The starting design is an antibody Fv modelled against MarA, the multiple antibiotic resistance protein of Pseudomonadota.

Target sequence: MKNRKDFVNDLIIWINKNIEMPLKIDDVAIRSGYSKWHLQRLFFSETGRSLGGFIREKKLCLILEAVITTNEPLINIAMRFGFDSQQSLTRAFRKRYNVPPHRYRKNAVNIKSKSSREQGNYSYHKDDFLNL

Starting design: VH: EVQLVQSGAEVKKPGSSVKVSCKASGGSIRNHAFSWVRQAPGQGLEWMGVIILILNETNYAQKFQGRVTITADESTSTAYMELSSLRSEDTAVYYCARDSDKHNNPYVLAYWGQGTLVTVSS VL: NFMLTQPHSVSESPGKTVTISCTRSSGSFGSYPAQWYQQRPGSAPTTVIYDNNKRPSGVPDRFSGSIDSSSNSASLTISGLKTEDEADYYCQSSEFLSLYLVFGGGTKLTVL

Predicted starting complex, target first:
């Protein structure tokens, strides 16, 4: 029967609804009634992915969107997604996207200007960030 | 061993409020969840809401949303439930309940208070 | 937003075995375990089963819990019935991430 799969599916839905909040695994575990260790093992056994890695990747996709589609200050983005500092956001963002977020934002503006001139098509799609 | 000792019985008029206390023995309440459950005469148990102190979070059953407030005071190890705009159908025994020490599972009501009768008479 | 359904009453003779059922309207007890509470007349409830089949310290081993995935039900089984087992029994479950608890309507056990 589909016992633990239903819970993990519900957890994924809940994470997606709450992704723009600090999502500490300790707090998720308390809310779920599972120990932190058991919750992480359950998630990995059902998905093949670590819970922490899953949450981080979902946040970084939305952070990228905020970086290139808004002028929101990077410190505000960091706080909104539960990073301790802009520096910790910058480190995670650079590791994932190979450039720091302020430079990525500047490059996105330059790419838009270049696309206009060359009739080239720089197309930002949410799906490009979710294809892990 | 944890004991939950609740405040004494109360008689209230319709339209007033009641605040029931639940004092926990046995150490800090910070890591624990406290639920409030009521039972009208001759009826079953009805969950009202929960507070989890370390998460700074409360949740209420929809039926009581807007009339119930659940709080806690860590310094006195006491949880509180306040129900406002009382009606005769709010006459019930009100219980507090806490999760277990070994498994901080807010959905398992391991310890129960003795109950507080609240009578709402017109 | 789910319901737990229990029979209103059950009865059985001393020394015999009784089973009290609890049916969940949606979701599964494998994902959202059942708890069972005993309430004797005039007393506060006490926990007799948690996590589908676990007993708190002090609860006799003649109390047992189980689930049946095919009927999406939980059961409390009391063997070797004693007159002091006469009480109301409530099943309870939850949706963990919502911080939301639901009780069944309760079952009156009469020991005849």
């Amino acid at each position: 029967m589909k016992n633990r799969k239903d819970f993990v599916n519900d957890l994924i839905i809940w994470i997606n609804k709450n992704i723009e909040m600090p999502l500490k695994i300790d707090d998720v575990a308390i809310r779920s009634g599972y120990s932190k260790w058991h919750l992480q093992r359950l998630f990995f056994s059902e998905t093949g992915r670590s819970l922490g890695g899953f949450i981080r990747e979902k946040k970084l996709c939305l952070i990228l969107e905020a970086v290139i589609t808004t002028n929101e200050p990077l410190i505000n983005i960091a706080m909104r997604f539960g990073f301790d500092s802009q520096q910790s956001l910058t480190r995670a963002f650079r590791k994932r996207y190979n450039v720091p977020p302020h430079r990525y934002r500047k490059n996105a503006v330059n790419i838009k200007s270049k696309s206009s001139r060359e009739q080239g098509n720089y197309s930002y799609h949410k799906d490009d960030f979710l294809n892990l | 061993e944890v004991q939950l000792v609740q405040s004494g019985a109360e008689v209230k008029k319709p339209g007033s409020s009641v605040k029931v206390s639940c004092k926990a023995s046995g150490g800090s309440i910070r890591n624990h969840a406290f639920s409030w459950v009521r039972q009208a005469p001759g009826q079953g148990l009805e969950w009202m809401g929960v507070i989890i102190l370390i998460l700074n979070e409360t949740n209420y059953a929809q039926k009581f949303q807007g009339r119930v407030t659940i709080t806690a005071d860590e310094s006195t190890s006491t949880a509180y439930m306040e129900l406002s705009s009382l009606r005769s159908e709010d006459t019930a025994v009100y219980y507090c309940a806490r999760d277990s020490d070994k498994h901080n599972n807010p959905y398992v009501l391991a310890y129960w208070g003795q109950g507080t009768l609240v009578t709402v008479s017109s | 937003n789910f319901m737990l359904t229990q029979p209103h009453s059950v009865s059985e003779s001393p020394g015999k075995t009784v089973t009290i059922s609890c049916t969940r309207s949606s979701g599964s007890f494998g994902s959202y375990p059942a708890q069972w509470y005993q309430q004797r007349p005039g007393s506060a409830p006490t926990t007799v089963i948690y996590d589908n089949n676990k007993r708190p310290s002090g609860v006799p081993d003649r109390f047992s819990g189980s689930i049946d995935s095919s009927s999406n039900s939980a059961s409390l089984t009391i063997s070797g019935l004693k007159t002091e087992d006469e009480a109301d029994y409530y099943c309870q479950s939850s949706e963990f991430l919502s911080l939301y608890l639901v009780f069944g309507g309760g079952t009156k056990l009469t020991v005849l």

Residues are numbered sequentially along each chain, without an antibody numbering scheme. Heavy-chain Leu55 rests on target Asp27 and Ile30, Glu57 forms a salt bridge with target Arg31, Tyr107 hydrogen-bonds to that arginine's backbone, and Asn105 lies against target Gly33 in the adjoining loop. Light-chain Tyr32 hydrogen-bonds to target Asp10, while light-chain Phe96, Leu97 and Leu99 together cover target Phe7, Leu11, Trp14, Arg31 and Ser32, all in helices. Every structure and every gain or loss in binding described here comes from computation, with no experiment to confirm it.

## Candidate 1

What does heavy-chain Asn104→Ile, in CDR-H3, do to predicted binding?

Result: The mutant is a better predicted binder and becomes the incumbent. Asparagine only grazes target Ile30 and Gly33, whereas isoleucine settles against Ile30, plausibly because two nonpolar side chains suit each other. Heavy-chain Ile52 also reaches Ile30 now, and heavy-chain His103 meets target Tyr34 and Ser35.

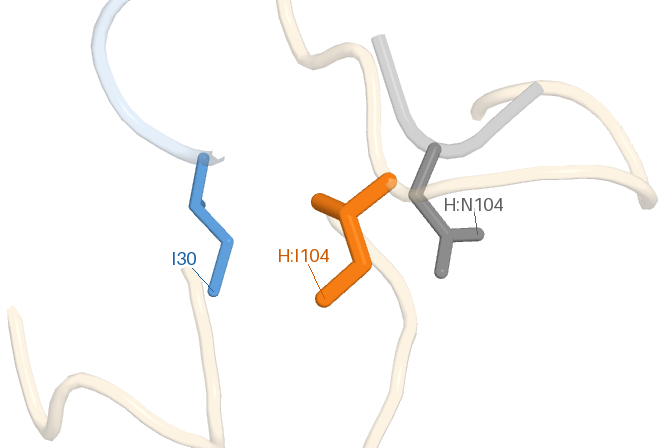
Heavy-chain Asn104→Ile beside target Ile30, with the old side chain gray, the new one orange and the target blue. Each close-up shows one of several predicted models, with close polar atoms joined by dashes; the text counts only contacts that most of the models share.

## Candidate 2

How does light-chain Phe96→Ser, in CDR-L3, fare?

Result: The calculation strongly disfavors it. Phenylalanine lies against target Phe7, Ser32 and Tyr34, while serine keeps no lasting contact. A side chain this small and polar probably leaves that partly aromatic surface uncovered.

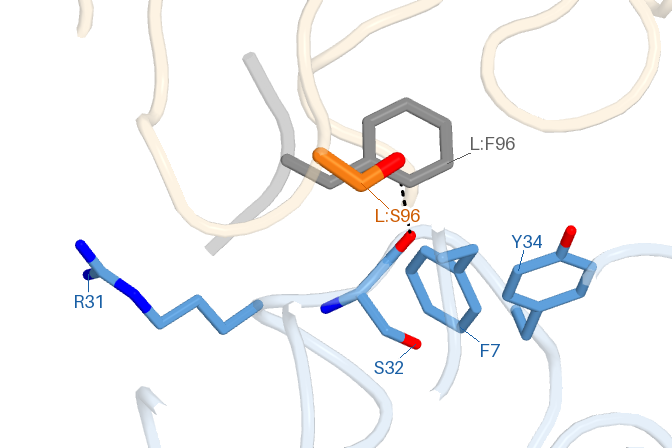
Light-chain Phe96→Ser with target Phe7, Arg31, Ser32 and Tyr34.

## Candidate 3

What about light-chain Phe96→Thr?

Result: Predicted binding is about unchanged, and the incumbent keeps Phe96. Threonine merely brushes target Phe7 and Ser32, so the aromatic ring is not indispensable. Its extra methyl group may help, but the contacts do not explain why it fares so differently from serine.

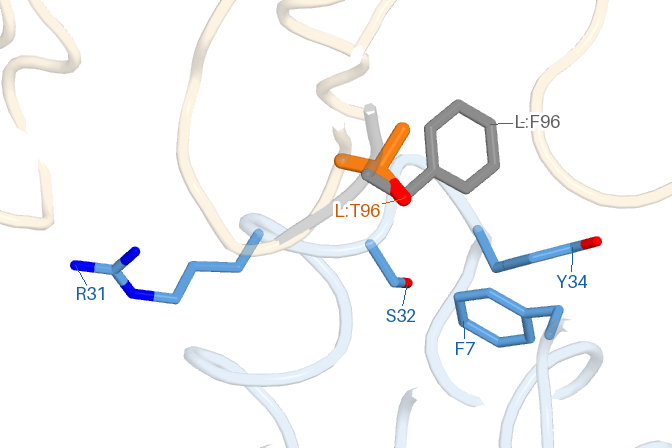
Light-chain Phe96→Thr with target Phe7, Arg31, Ser32 and Tyr34.

## Candidate 4

What follows from heavy-chain Tyr107→Gly, in CDR-H3?

Result: This is a far poorer predicted binder. Tyrosine hydrogen-bonds to the backbone of target Arg31 and lies along Arg31, Ser32 and Gly33. Glycine has no side chain to do either job and may loosen the loop; the mutant cannot be placed reliably on the target.

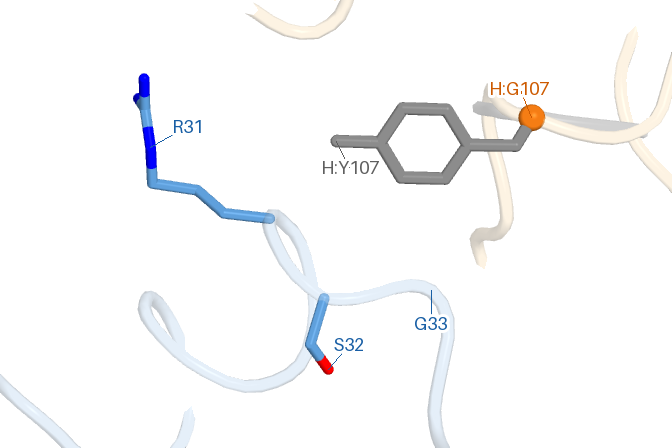
Heavy-chain Tyr107→Gly, overlaid on the incumbent's pose, with target Arg31, Ser32 and Gly33.

## Candidate 5

How does light-chain Leu99→Gln, in CDR-L3, compare with the incumbent?

Result: It is disfavored by the calculation. Both side chains only skim target Arg31, so the cause may be indirect. Heavy-chain Ile52 leaves target Ile30, and light-chain Ser31 trades target Asn3 and Phe7 for Asp10. Other contacts form too, leaving no clear explanation.

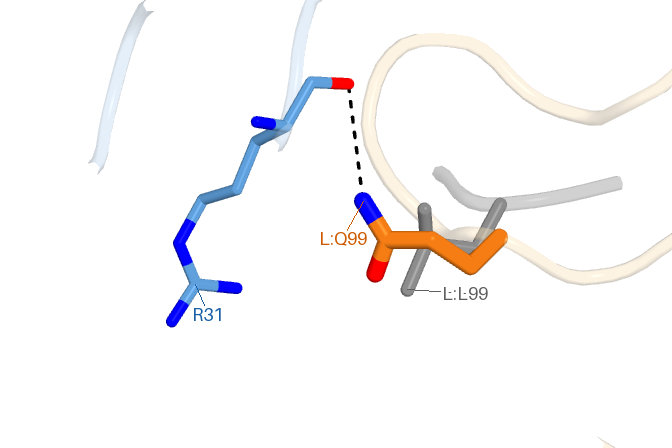
Light-chain Leu99→Gln beside target Arg31.

## Candidate 6

What is the effect of heavy-chain His103→Leu, in CDR-H3?

Result: The mutation gives a poorer predicted binder. Histidine hydrogen-bonds to the backbone of target Gly33 and Ser35 and rests against Tyr34 and Ser35. Leucine retains only the packing against Ser35, and heavy-chain Ile52 loses target Ile30. The exposed backbone of this loop seems to prefer a polar partner.

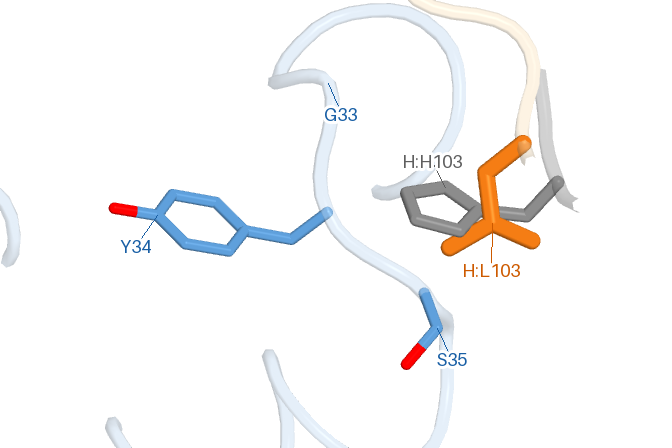
Heavy-chain His103→Leu with target Gly33, Tyr34 and Ser35.

## Candidate 7

Where does heavy-chain Leu55→Phe, in CDR-H2, leave the design?

Result: It is heavily disfavored by the calculation. Phenylalanine contacts target Asp27 and Ile30 just as leucine does. Across the interface, light-chain Ser31 loses target Asn3 and Phe7, while light-chain Phe96 gains target Asp10. The bulkier ring may disturb how the antibody sits, though these changes hardly account for so large a penalty.

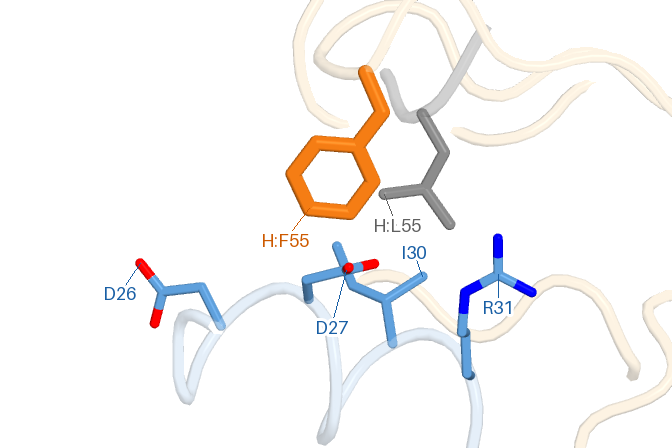
Heavy-chain Leu55→Phe with target Asp26, Asp27, Ile30 and Arg31.

## Candidate 8

What happens with heavy-chain Tyr107→Asp?

Result: A much poorer predicted binder emerges, with no dependable placement on the target. Aspartate is short and charged, and probably cannot reproduce tyrosine's backbone hydrogen bond or its coverage of target Arg31 through Gly33. Together with glycine, it suggests that this site needs tyrosine's reach and broad surface.

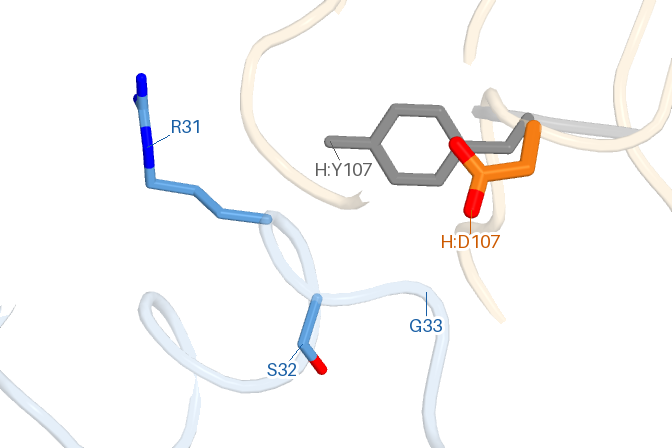
Heavy-chain Tyr107→Asp, overlaid on the incumbent's pose, with target Arg31, Ser32 and Gly33.

## Candidate 9

How does the calculation treat light-chain Leu97→Met, in CDR-L3?

Result: The calculation favors it, and Met97 joins heavy-chain Ile104 in the incumbent. Methionine keeps leucine's packing against target Leu11, Trp14, Arg31 and Ser32 and adds Val28, although a backbone hydrogen bond to Arg31 disappears. Its flexible chain may fit this largely nonpolar patch more easily. Light-chain Phe96 gains target Asp10 and Trp14, and light-chain Ser31 moves from target Asn3 and Phe7 to Asp10.

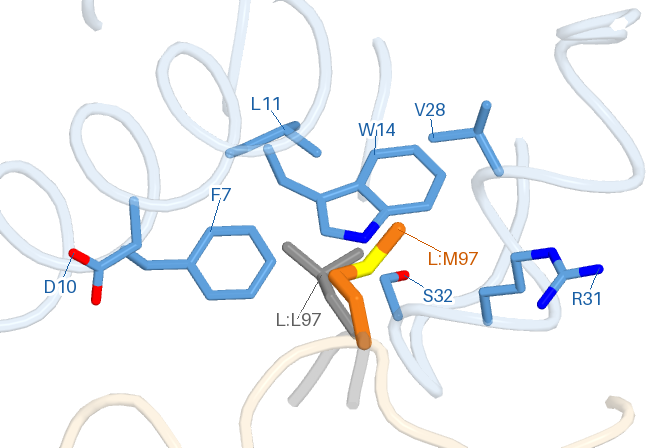
Light-chain Leu97→Met among target residues including Leu11, Trp14, Val28, Arg31 and Ser32.

## Candidate 10

What does light-chain Leu99→Ile do?

Result: The calculation has no real preference, so Leu99 stays. Leucine rests on target Arg31 in this incumbent, and isoleucine touches it more lightly. Heavy-chain Pro106 replaces heavy-chain Ile52 against target Ile30. Position 99 appears to accept another nonpolar side chain more readily than polar glutamine.

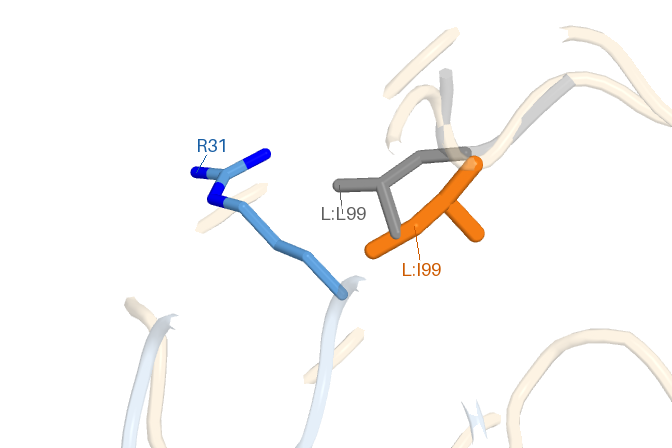
Light-chain Leu99→Ile beside target Arg31.

## Candidate 11

How does heavy-chain Ile104→Met fare?

Result: Methionine makes a poorer predicted binder. It still meets target Ile30, but hydrogen bonds vanish between heavy-chain His103 and target Ser35, and between light-chain Ser31 and target Asp10. The stiffer, branched isoleucine may hold its surroundings in better alignment.

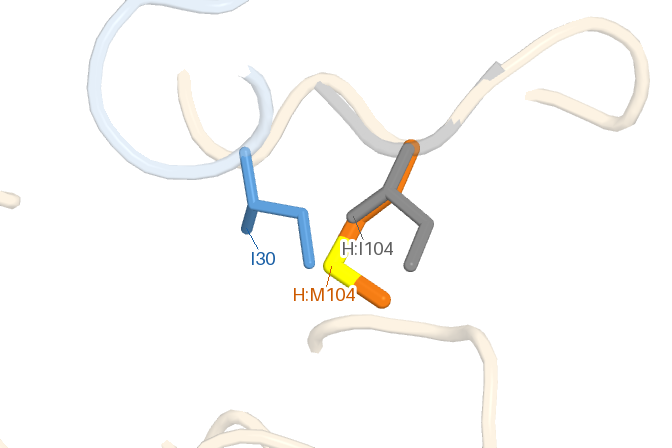
Heavy-chain Ile104→Met beside target Ile30.

## Candidate 12

And what of heavy-chain Ile104→Phe?

Result: The calculation disfavors it by a wide margin. Contact with target Ile30 survives, but heavy-chain Ile52 loses its own, and heavy-chain His103 and Asn105 lose hydrogen bonds to the backbone of target Ser35 and Gly33, respectively. The ring probably crowds its neighbors, so being nonpolar seems insufficient here.

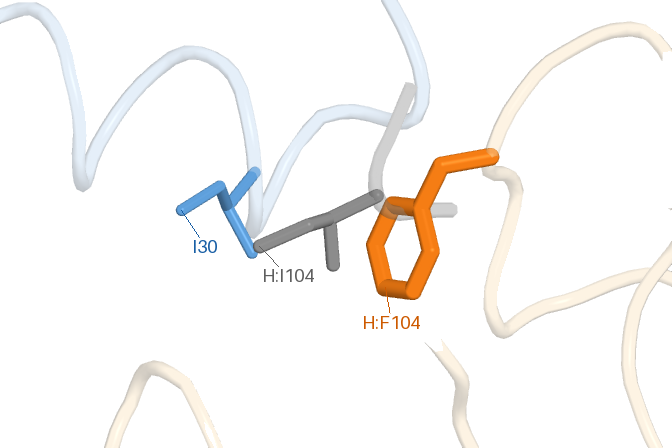
Heavy-chain Ile104→Phe beside target Ile30.

## Candidate 13

What comes of heavy-chain Asn105→Gln, in CDR-H3?

Result: The candidate is a far poorer predicted binder. Both residues lie against target Gly33, but only asparagine hydrogen-bonds to its backbone. Heavy-chain Tyr107 also loses contact with target Ser32. The extra methylene likely carries the amide beyond the place where it fits.

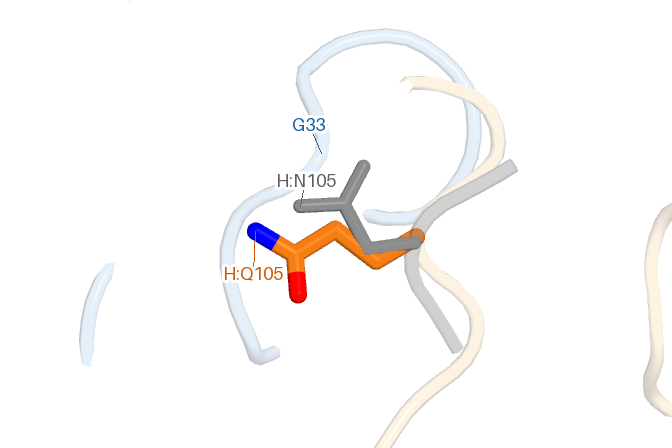
Heavy-chain Asn105→Gln beside target Gly33.

## Candidate 14

How does light-chain Met97→Ile compare?

Result: The two are about level as predicted binders, and Met97 is retained. Isoleucine leaves the patch around target Leu11, Trp14 and Val28 for Asp10 and Ile13, and its backbone hydrogen-bonds to target Arg31. Heavy-chain contacts around target Ile30 and Arg31 are reshuffled, so gains and losses may roughly cancel.

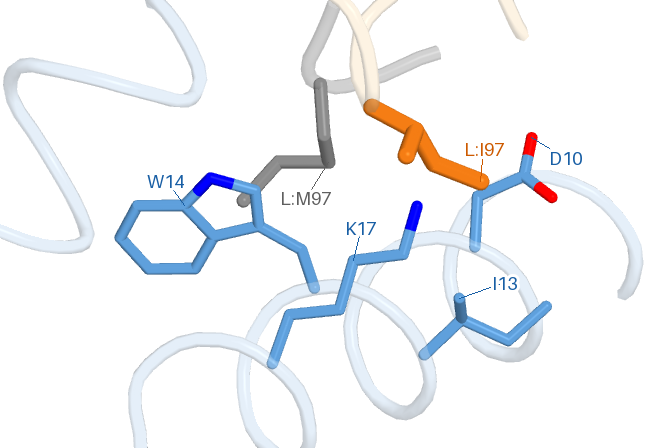
Light-chain Met97→Ile, with the incumbent overlaid on the new pose, near target Asp10, Ile13, Trp14 and Lys17.

## Candidate 15

What is the effect of heavy-chain Ile104→Gln?

Result: Glutamine is strongly disfavored by the calculation. It scarcely reaches target Ile30, and the antibody shifts. Heavy-chain Ile52 and Leu55 both leave Ile30, while new heavy-chain contacts form with target Arg31. A polar amide apparently breaks up the nonpolar cluster, consistent with the earlier advantage of isoleucine over asparagine.

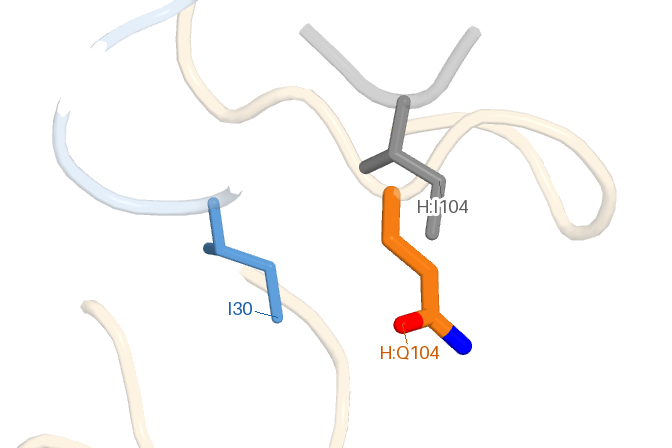
Heavy-chain Ile104→Gln beside target Ile30.

## Candidate 16

What happens with heavy-chain Ile52→Trp, in CDR-H2?

Result: This mutation yields a much poorer predicted binder. Isoleucine sits against target Ile30, whereas the tryptophan mutant has no trustworthy bound arrangement. The indole may be too large for a spot shared with heavy-chain Leu55 and Ile104.

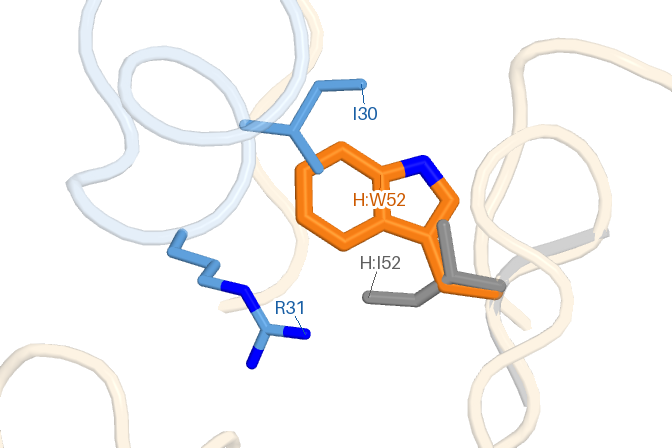
Heavy-chain Ile52→Trp, overlaid on the incumbent's pose, with target Ile30 and Arg31.

## Candidate 17

How does light-chain Tyr32→Arg, in CDR-L1, fare?

Result: Arginine is favored by the calculation and enters the incumbent. Tyrosine by now makes only glancing contact with target Asp10, while arginine forms a salt bridge to it. Neighboring light-chain Ser31 also settles against target Asp6, Phe7 and Asp10. A positive charge plausibly complements this acidic face of the helix.

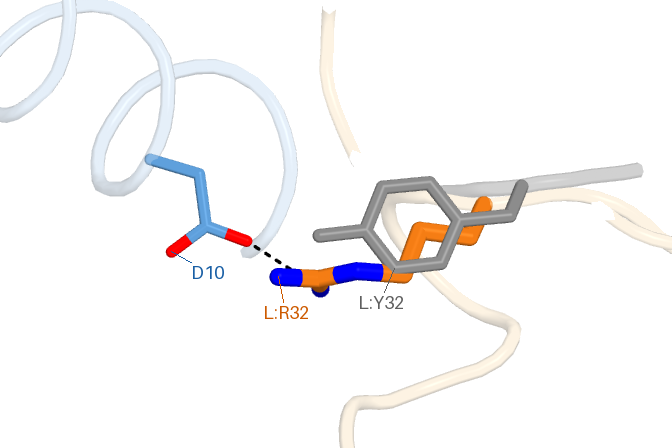
Light-chain Tyr32→Arg beside target Asp10.

## The final design and what MarA asks of a binder

The best design overall carries heavy-chain Asn104→Ile + light-chain Leu97→Met + light-chain Tyr32→Arg. It is a far better predicted binder than the start, and its interface is modelled with confidence.

Final design: VH: EVQLVQSGAEVKKPGSSVKVSCKASGGSIRNHAFSWVRQAPGQGLEWMGVIILILNETNYAQKFQGRVTITADESTSTAYMELSSLRSEDTAVYYCARDSDKHINPYVLAYWGQGTLVTVSS VL: NFMLTQPHSVSESPGKTVTISCTRSSGSFGSRPAQWYQQRPGSAPTTVIYDNNKRPSGVPDRFSGSIDSSSNSASLTISGLKTEDEADYYCQSSEFMSLYLVFGGGTKLTVL

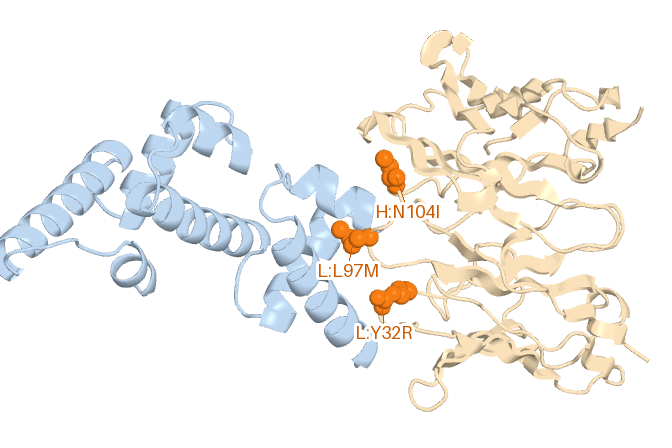
The whole final complex, with the target pale blue, the binder pale orange and the side chains that differ from the start as orange spheres.

Around target Ile30, the predictions favor branched, nonpolar side chains of moderate size: heavy-chain Ile52, Leu55 and Ile104. Along target Arg31 to Ser35, they favor keeping heavy-chain His103, Asn105 and Tyr107, which fit closely and can hydrogen-bond to backbone, although Asn105 shows only packing in the final model. Opposite charges pair light-chain Arg32 with target Asp10 and heavy-chain Glu57, which is never varied, with target Arg31.

In the light chain, the predictions favor methionine at 97 against target Leu11 and Trp14, with isoleucine doing about as well through different contacts. They accept phenylalanine or threonine at 96, and leucine or isoleucine at 99.

They disfavor aromatic bulk at heavy-chain 52, 55 and 104, and methionine or an amide at 104. They also argue against leucine at heavy-chain 103, lengthening Asn105 or shrinking Tyr107, and against serine at light-chain 96 or glutamine at 99.